Engineer: The target is a cupin type-2 domain-containing protein from Methanococcoides.
Target sequence: MEDINHFGEATIRNLINPNRVDMGLDIDYSIAHFIIKPGDFLEPLIMKNPETYYVLEGEGILYIEDVPFELRKGQLVLVPENAKQHMENTGDVDLEFLAINEPAWKPEHEIILE
Starting antibody, heavy then light variable domain: VH: EVQLVQSGAEVKKPGASVKVSCKASGYAFAYYHMYWVRQAPGQGLEWIGEIFPLKDKTNFNEKFKSRATLTVDTSTSTAYLELSSLRSEDTAVYYCARRNPDTYWGQGTLVTVSS VL: DIQMTQSPSSLSASVGDRVTITCKASQNIEYRFAWFQQKPGKAPKGLIRSASFRESGVPSRFSGSGSGTDFTLTISSLQPEDFATYYCQQRQDGTMTFGQGTKVEIK
Analyst: Every structure and every effect on binding discussed here comes from computation, not from an experiment.

Engineer: H: marks the heavy chain, L: the light chain, each numbered sequentially; residues without a prefix are the target's. The first variant is H:Y31F + L:Y31K. H:Tyr31, in CDR-H1, lies against Ile61, Pro68 and Glu70, and its backbone hydrogen-bonds to Tyr63. L:Tyr31, in CDR-L1, only grazes Gly8 and Glu9. Does predicted binding go down?

Analyst: No, it stays about level, so the working design is unchanged. H:Phe31 keeps Ile61, Pro68 and the backbone bond but loses Glu70. L:Lys31 still only grazes the same two residues, and L:Arg32 no longer lies against Asp40. Probably the aromatic ring matters more at H:31 than the hydroxyl.

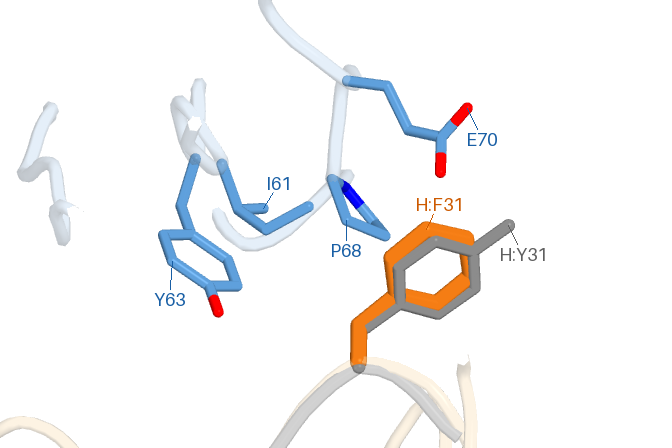
H:Y31F near Ile61, Tyr63, Pro68 and Glu70, with the old side chain gray, the new one orange and the target's residues blue. Throughout, dashed lines are the polar contacts of just the one model drawn; the text follows the consensus of the predictions, so the two can differ.

Engineer: Next, H:R99S + H:N100Y, both in CDR-H3. H:Arg99 rests on Phe41. H:Asn100 touches Phe41 and Tyr63 and hydrogen-bonds to Tyr63, His86 and Glu88. Is this variant a stronger or weaker predicted binder than the working design?

Analyst: Far weaker, so it is dropped. The model finds no reliable placement for the variant, which leaves no new contacts to read. Tyrosine is much bulkier than asparagine, and that may not suit a spot where H:Asn100 meets so many partners. The two substitutions can't be separated.

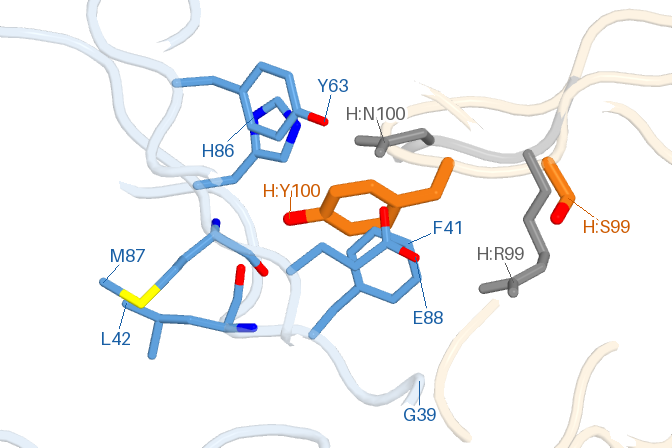
H:R99S and H:N100Y laid onto the earlier design's pose, near Phe41, Tyr63, His86 and Glu88.

Engineer: Now the light chain: L:F33L + L:R91K. L:Phe33, in CDR-L1, has no steady target contact. L:Arg91, in CDR-L3, forms salt bridges with Glu9 and Asp40 and hydrogen-bonds to the backbone of Gly39. How does the pair change predicted affinity?

Analyst: It probably raises it, and the variant becomes the working design. L:Lys91 keeps all of L:Arg91's contacts, and L:Leu33 still has none. The differences lie in the heavy chain: H:Phe52 now reaches Ile61, H:Lys57 bonds to the backbone of Thr90, H:Lys55 trades Glu59 for Glu70, and H:Arg99 leaves Phe41. Lysine keeps the positive charge that the two acids call for, but the contacts don't show why it should beat arginine.

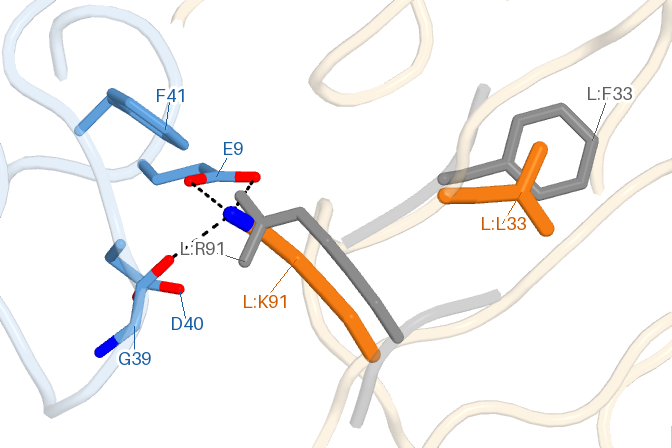
L:F33L and L:R91K, with Glu9, Gly39, Asp40 and Phe41.

Engineer: H:N100E + L:R54Q. H:Asn100 still has its bonds to Tyr63, His86 and Glu88, while L:Arg54, in CDR-L2, just reaches Glu114. Would the modelled complex be more or less stable?

Analyst: Much less stable, and the working design stays. Again no trustworthy pose emerges. A likely reason is charge: H:Glu100 would put a negative side chain beside Glu88. L:R54Q also removes a positive charge near Glu114, so the blame can't be assigned.

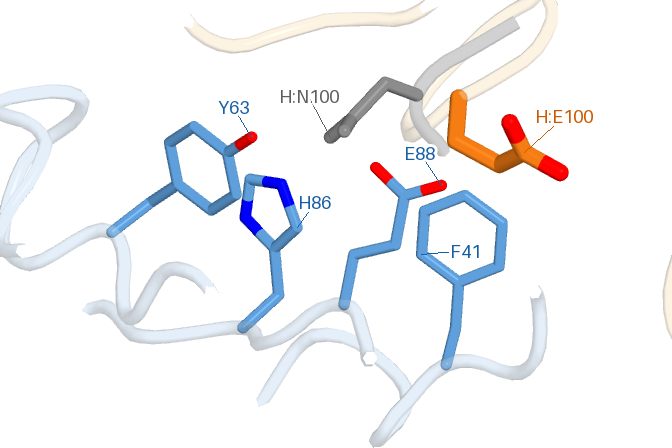
H:N100E laid onto the earlier design's pose, near Phe41, Tyr63, His86 and Glu88.

Engineer: L:E55Q + L:K91R. L:Glu55, in CDR-L2, has no steady target contact. L:Lys91 bridges Glu9 and Asp40 and bonds to the backbone of Gly39. In short, what is the expected effect on binding?

Analyst: Expected to diminish it, and the variant is not kept. L:Arg91 holds Glu9 and Gly39 but loses Asp40, and L:Gln55 still touches nothing steadily. In the heavy chain, H:Phe52 loses Ile61, H:Lys57 loses the Thr90 backbone, and H:Lys55 swings back from Glu70 to Glu59. The lost bridge to Asp40 may contribute.

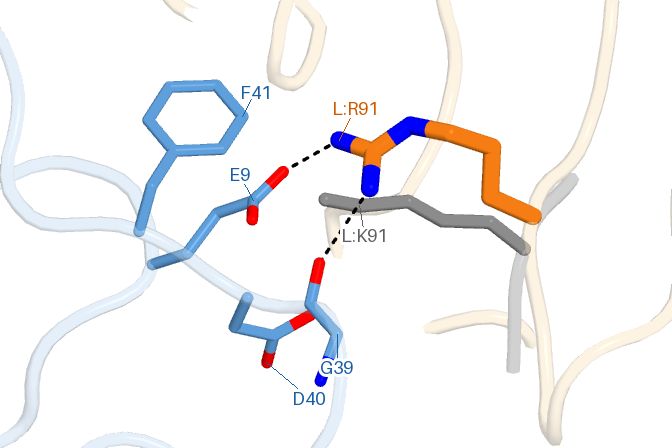
L:K91R, with Glu9, Gly39, Asp40 and Phe41.

Engineer: H:H33F + L:F53Y. H:His33, in CDR-H1, hydrogen-bonds to Glu88 and touches Thr90. L:Phe53, in CDR-L2, sits against Phe7, Gly8 and Glu43. Would this disrupt predicted binding?

Analyst: Yes, severely, and the working design stands. The variant has no dependable modelled pose. Phenylalanine keeps an aromatic ring at H:33 but can't make a side-chain hydrogen bond to Glu88, which is a plausible cause. L:F53Y may share in the loss.

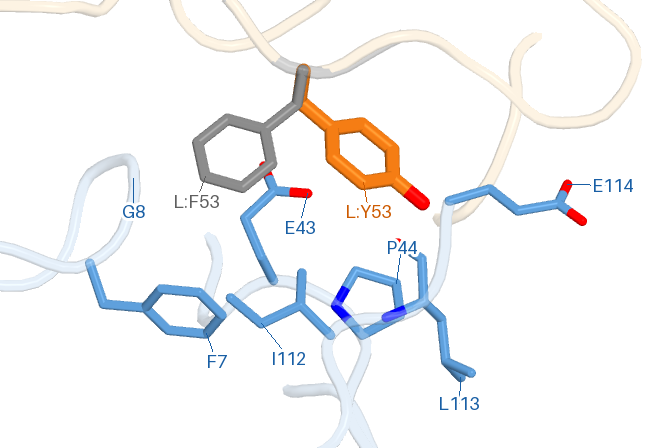
L:F53Y laid onto the earlier design's pose, near Phe7, Gly8, Glu43 and Glu114.

Engineer: H:Y31E + L:S56P. H:Tyr31 now lies against Pro68, with its backbone still bonded to Tyr63. L:Ser56, in CDR-L2, hardly meets Glu114. Does predicted binding go down?

Analyst: Yes, a long way, so nothing is carried forward. The model can't settle the complex. Glutamate swaps an aromatic ring for a negative charge beside nonpolar Pro68, probably a poor match. L:S56P, which brings in a rigid proline, isn't ruled out.

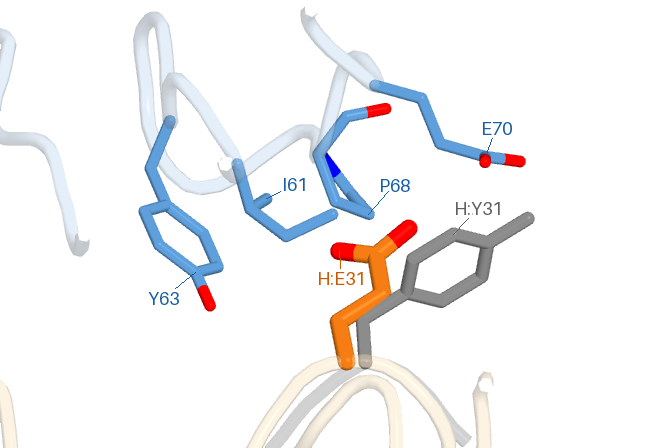
H:Y31E laid onto the earlier design's pose, near Ile61, Tyr63, Pro68 and Glu70.

Engineer: L:E55Q + L:M96W. Neither L:Glu55 nor L:Met96, in CDR-L3, has a steady target contact. Is the variant a stronger or weaker predicted binder than the working design?

Analyst: Stronger, and it becomes the working design. The new side chains don't touch the target steadily either, so any benefit must be indirect. L:Tyr31 now lies against Glu9 and hydrogen-bonds to Asp40, and H:Lys55 returns to Glu59. Some contacts go: L:Arg32 with Asp40, though their salt bridge remains, L:Arg49 with Glu43, and L:Phe53 with Phe7. The contacts don't settle why the balance is favorable.

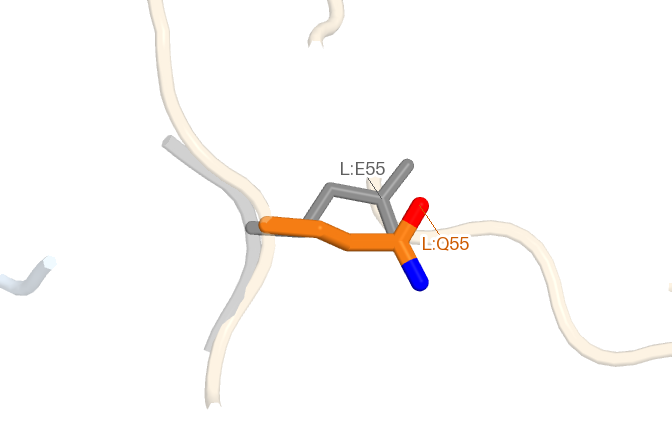
L:E55Q, with no target residue close enough to be drawn.

Engineer: H:H33N + L:F53A. H:His33 keeps its bond to Glu88 and its contact with Thr90; L:Phe53 rests on Gly8 and Glu43. How does this change predicted affinity?

Analyst: It probably lowers it by a large margin, and the variant is set aside. No credible pose is found. Asparagine is polar like histidine but smaller and not aromatic, and L:Ala53 gives up nearly all of phenylalanine's bulk. Either loss could matter.

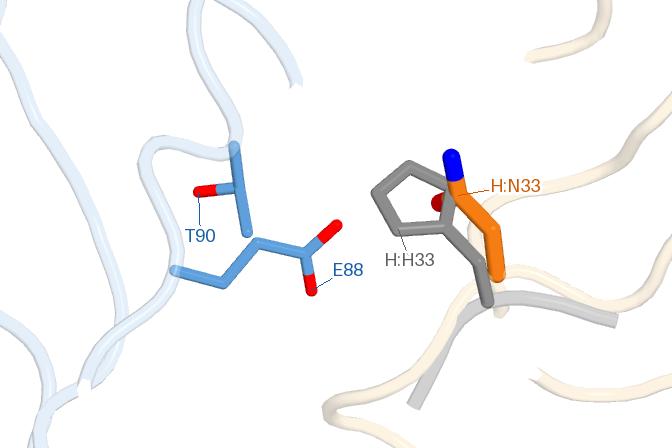
H:H33N laid onto the earlier design's pose, near Glu88 and Thr90.

Engineer: H:N100R + L:S56P. H:Asn100 has the same partners as before, and L:Ser56 still only skims Glu114. Would the modelled complex be more or less stable?

Analyst: Far less stable, so the working design remains. The placement is unreliable once more. Arginine's charge is opposite to that of Glu88, yet this doesn't rescue the variant; its much greater length may be the problem. L:S56P is again a possible contributor.

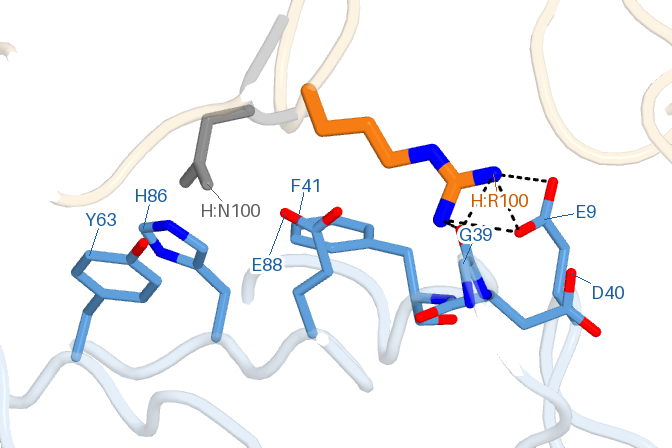
H:N100R, with Glu9, Phe41, Tyr63, His86 and Glu88.

Engineer: H:Y31R + H:F52V. H:Tyr31 touches Pro68, and its backbone bonds to Tyr63. H:Phe52, in CDR-H2, covers Ile61 and Thr90. What is the expected effect on binding?

Analyst: Expected to diminish it greatly; the variant is rejected. The whole pose shifts. H:Arg31 lies against Ile61, and H:Val52 only brushes Thr90. H:Arg99 gains a salt bridge with Glu9, but H:Ala28 leaves Pro68, H:Leu54 leaves Glu70, and H:Asn100 loses its bond to Tyr63. Two aromatic rings disappear together, which probably weakens the nonpolar contact.

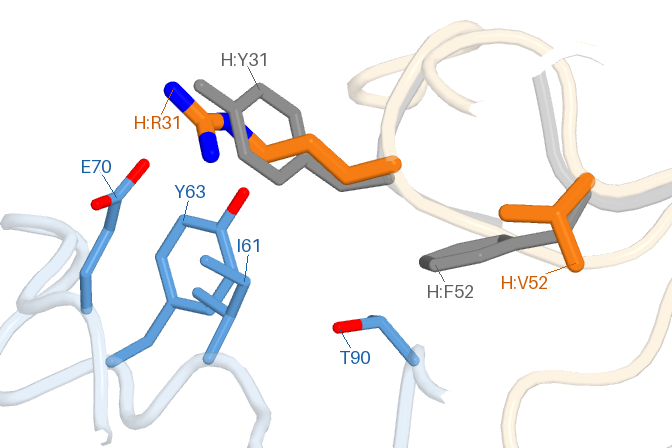
H:Y31R and H:F52V, with the old binder laid onto the new pose, near Ile61, Tyr63, Glu70 and Thr90.

Engineer: H:K57R + L:Y31L. H:Lys57, in CDR-H2, bridges Asp92 and bonds to the backbone of Thr90. L:Tyr31 touches Glu9, bonds to its backbone, and also bonds to Asp40. Would this disrupt predicted binding?

Analyst: No, it looks about the same, and the working design is kept. H:Arg57 holds the Thr90 backbone but bridges Glu59 instead of Asp92, while H:Lys55 lets go of Glu59. L:Leu31 merely grazes Gly8. Arginine keeps the positive charge, which probably helps the heavy chain tolerate the swap.

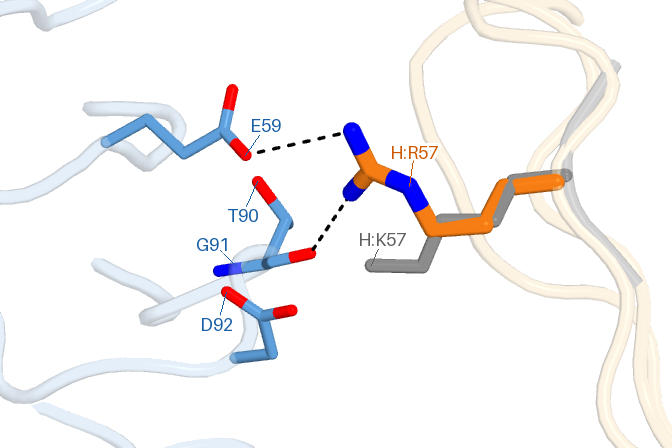
H:K57R, with Glu59, Thr90, Gly91 and Asp92.

Engineer: H:K55F + L:F53I. H:Lys55, in CDR-H2, forms a salt bridge with Glu59, and L:Phe53 sits on Gly8 and Glu43. Does predicted binding go down?

Analyst: Yes, by a large amount, and the variant is discarded. No pose can be trusted. Phenylalanine can't replace lysine's charge opposite Glu59, a likely cost. L:Ile53 is nonpolar but not aromatic, and its share is unknown.

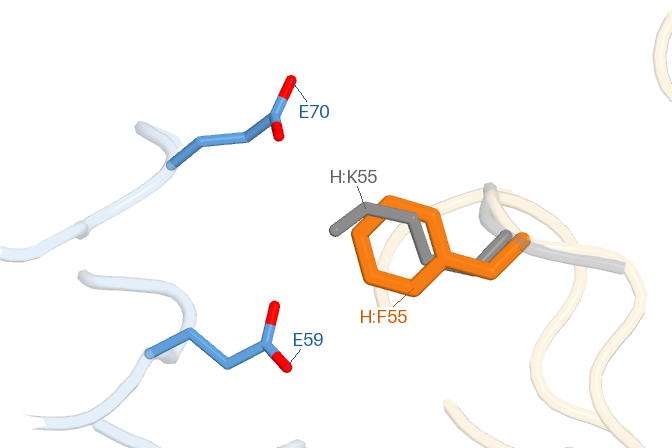
H:K55F laid onto the earlier design's pose, near Glu59 and Glu70.

Engineer: H:A28R + L:Y31H. H:Ala28, in CDR-H1, touches Pro68; L:Tyr31 has its contacts with Glu9 and Asp40. Is the variant a stronger or weaker predicted binder?

Analyst: Far weaker, so the working design holds. H:Arg28 still touches Pro68, while L:His31 has no steady contact. L:Y31L gave up the same bonds and stayed level, so that loss alone is a poor explanation. Suspicion falls on the large, charged arginine at H:28, but the contacts don't prove it.

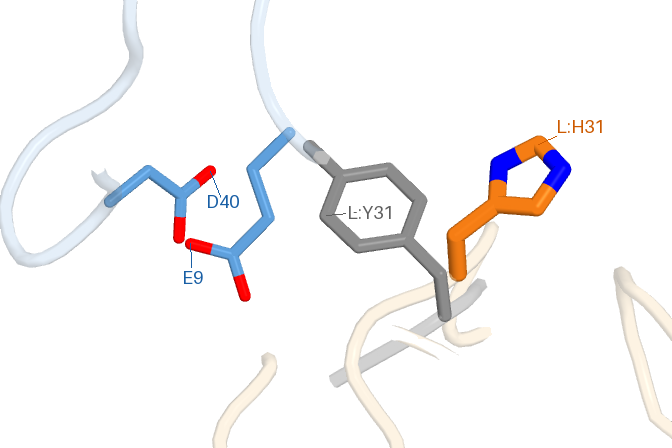
L:Y31H, with Glu9 and Asp40.

Engineer: H:Y32N + L:R32Q. H:Tyr32, in CDR-H1, lies against Tyr63, and L:Arg32, in CDR-L1, bridges Asp40. How does this change predicted affinity?

Analyst: It probably lowers it drastically, and neither substitution is kept. The modelled complex is not dependable. One substitution removes an aromatic ring near Tyr63, the other a positive charge opposite Asp40. Either could hurt.

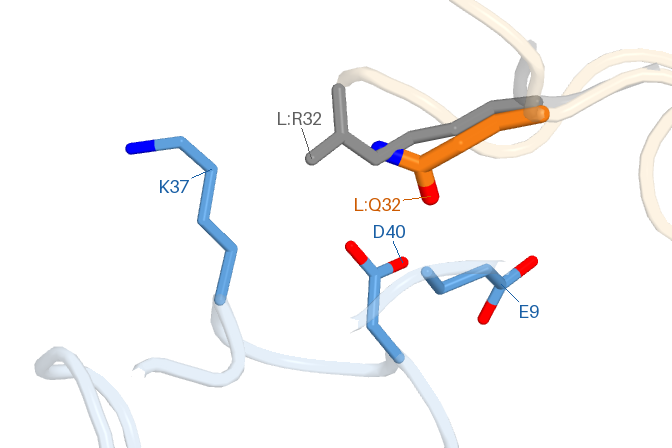
L:R32Q laid onto the earlier design's pose, near Glu9, Lys37 and Asp40.

Engineer: H:Y32F + L:S50Y. H:Tyr32 is still against Tyr63. L:Ser50, in CDR-L2, touches Glu9 and hydrogen-bonds to it. Would the modelled complex be more or less stable?

Analyst: Far less stable, and the working design is unchanged. No convincing pose results. H:Y32F is a mild change that keeps the ring, so the much larger tyrosine at L:50 may be the heavier burden, though nothing isolates it.

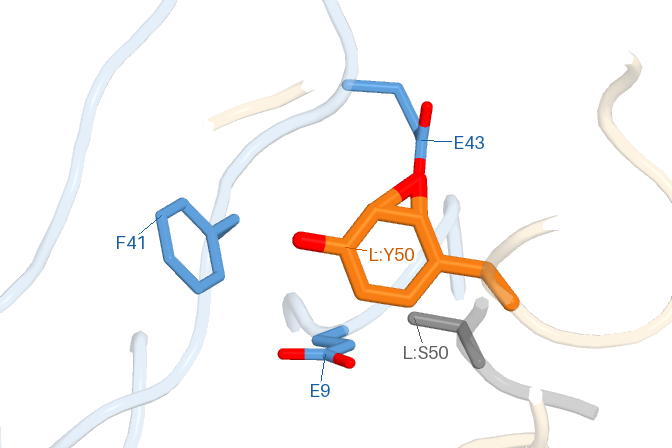
L:S50Y, with Glu9, Phe41 and Glu43.

Engineer: Which design stands at the end?

Analyst: The one carrying L:F33L, L:R91K, L:E55Q and L:M96W, predicted to bind better than the start.
Final design: VH: EVQLVQSGAEVKKPGASVKVSCKASGYAFAYYHMYWVRQAPGQGLEWIGEIFPLKDKTNFNEKFKSRATLTVDTSTSTAYLELSSLRSEDTAVYYCARRNPDTYWGQGTLVTVSS VL: DIQMTQSPSSLSASVGDRVTITCKASQNIEYRLAWFQQKPGKAPKGLIRSASFRQSGVPSRFSGSGSGTDFTLTISSLQPEDFATYYCQQKQDGTWTFGQGTKVEIK

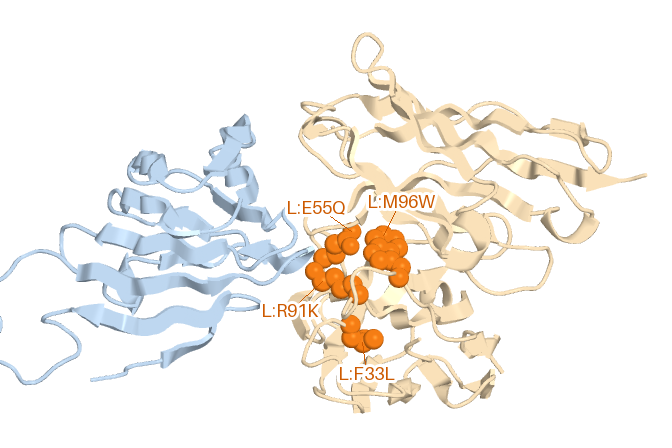
The whole final complex, target pale blue and binder pale orange, with the side chains that differ from the start as orange spheres.

Engineer: What does this target want from a binder?

Analyst: The predictions favor positive charge opposite its many acids. H:Lys55 faces Glu59, H:Lys57 faces Asp92, L:Arg32 faces Asp40, and L:Lys91 faces Glu9 and Asp40. Arginine seems tolerated at H:57, whereas lysine looks preferable at L:91: both comparisons point that way, though each included a second substitution.

Around Tyr63 and Pro68, they favor an aromatic side chain at H:31, where phenylalanine holds level and both charged replacements fare far worse. H:Tyr32 and H:Phe52 also supply rings here, but their own roles are not isolated. H:Asn100 looks best left alone: tyrosine, glutamate and arginine all fail there in the models, which suggests a compact, neutral, polar residue. H:His33 and L:Phe53 also look worth keeping, but they were always changed together or alongside another contact residue, so their separate importance is uncertain.

L:31 looks more forgiving, since lysine and leucine both appear in variants that stay level. What to avoid, with the same caution about paired changes, is bulk at H:100 or L:50, a large charged residue at H:28, proline at L:56, and loss of positive charge beside the acids. Finally, L:M96W + L:E55Q suggests that residues without steady target contact can still matter, for reasons the contacts leave open.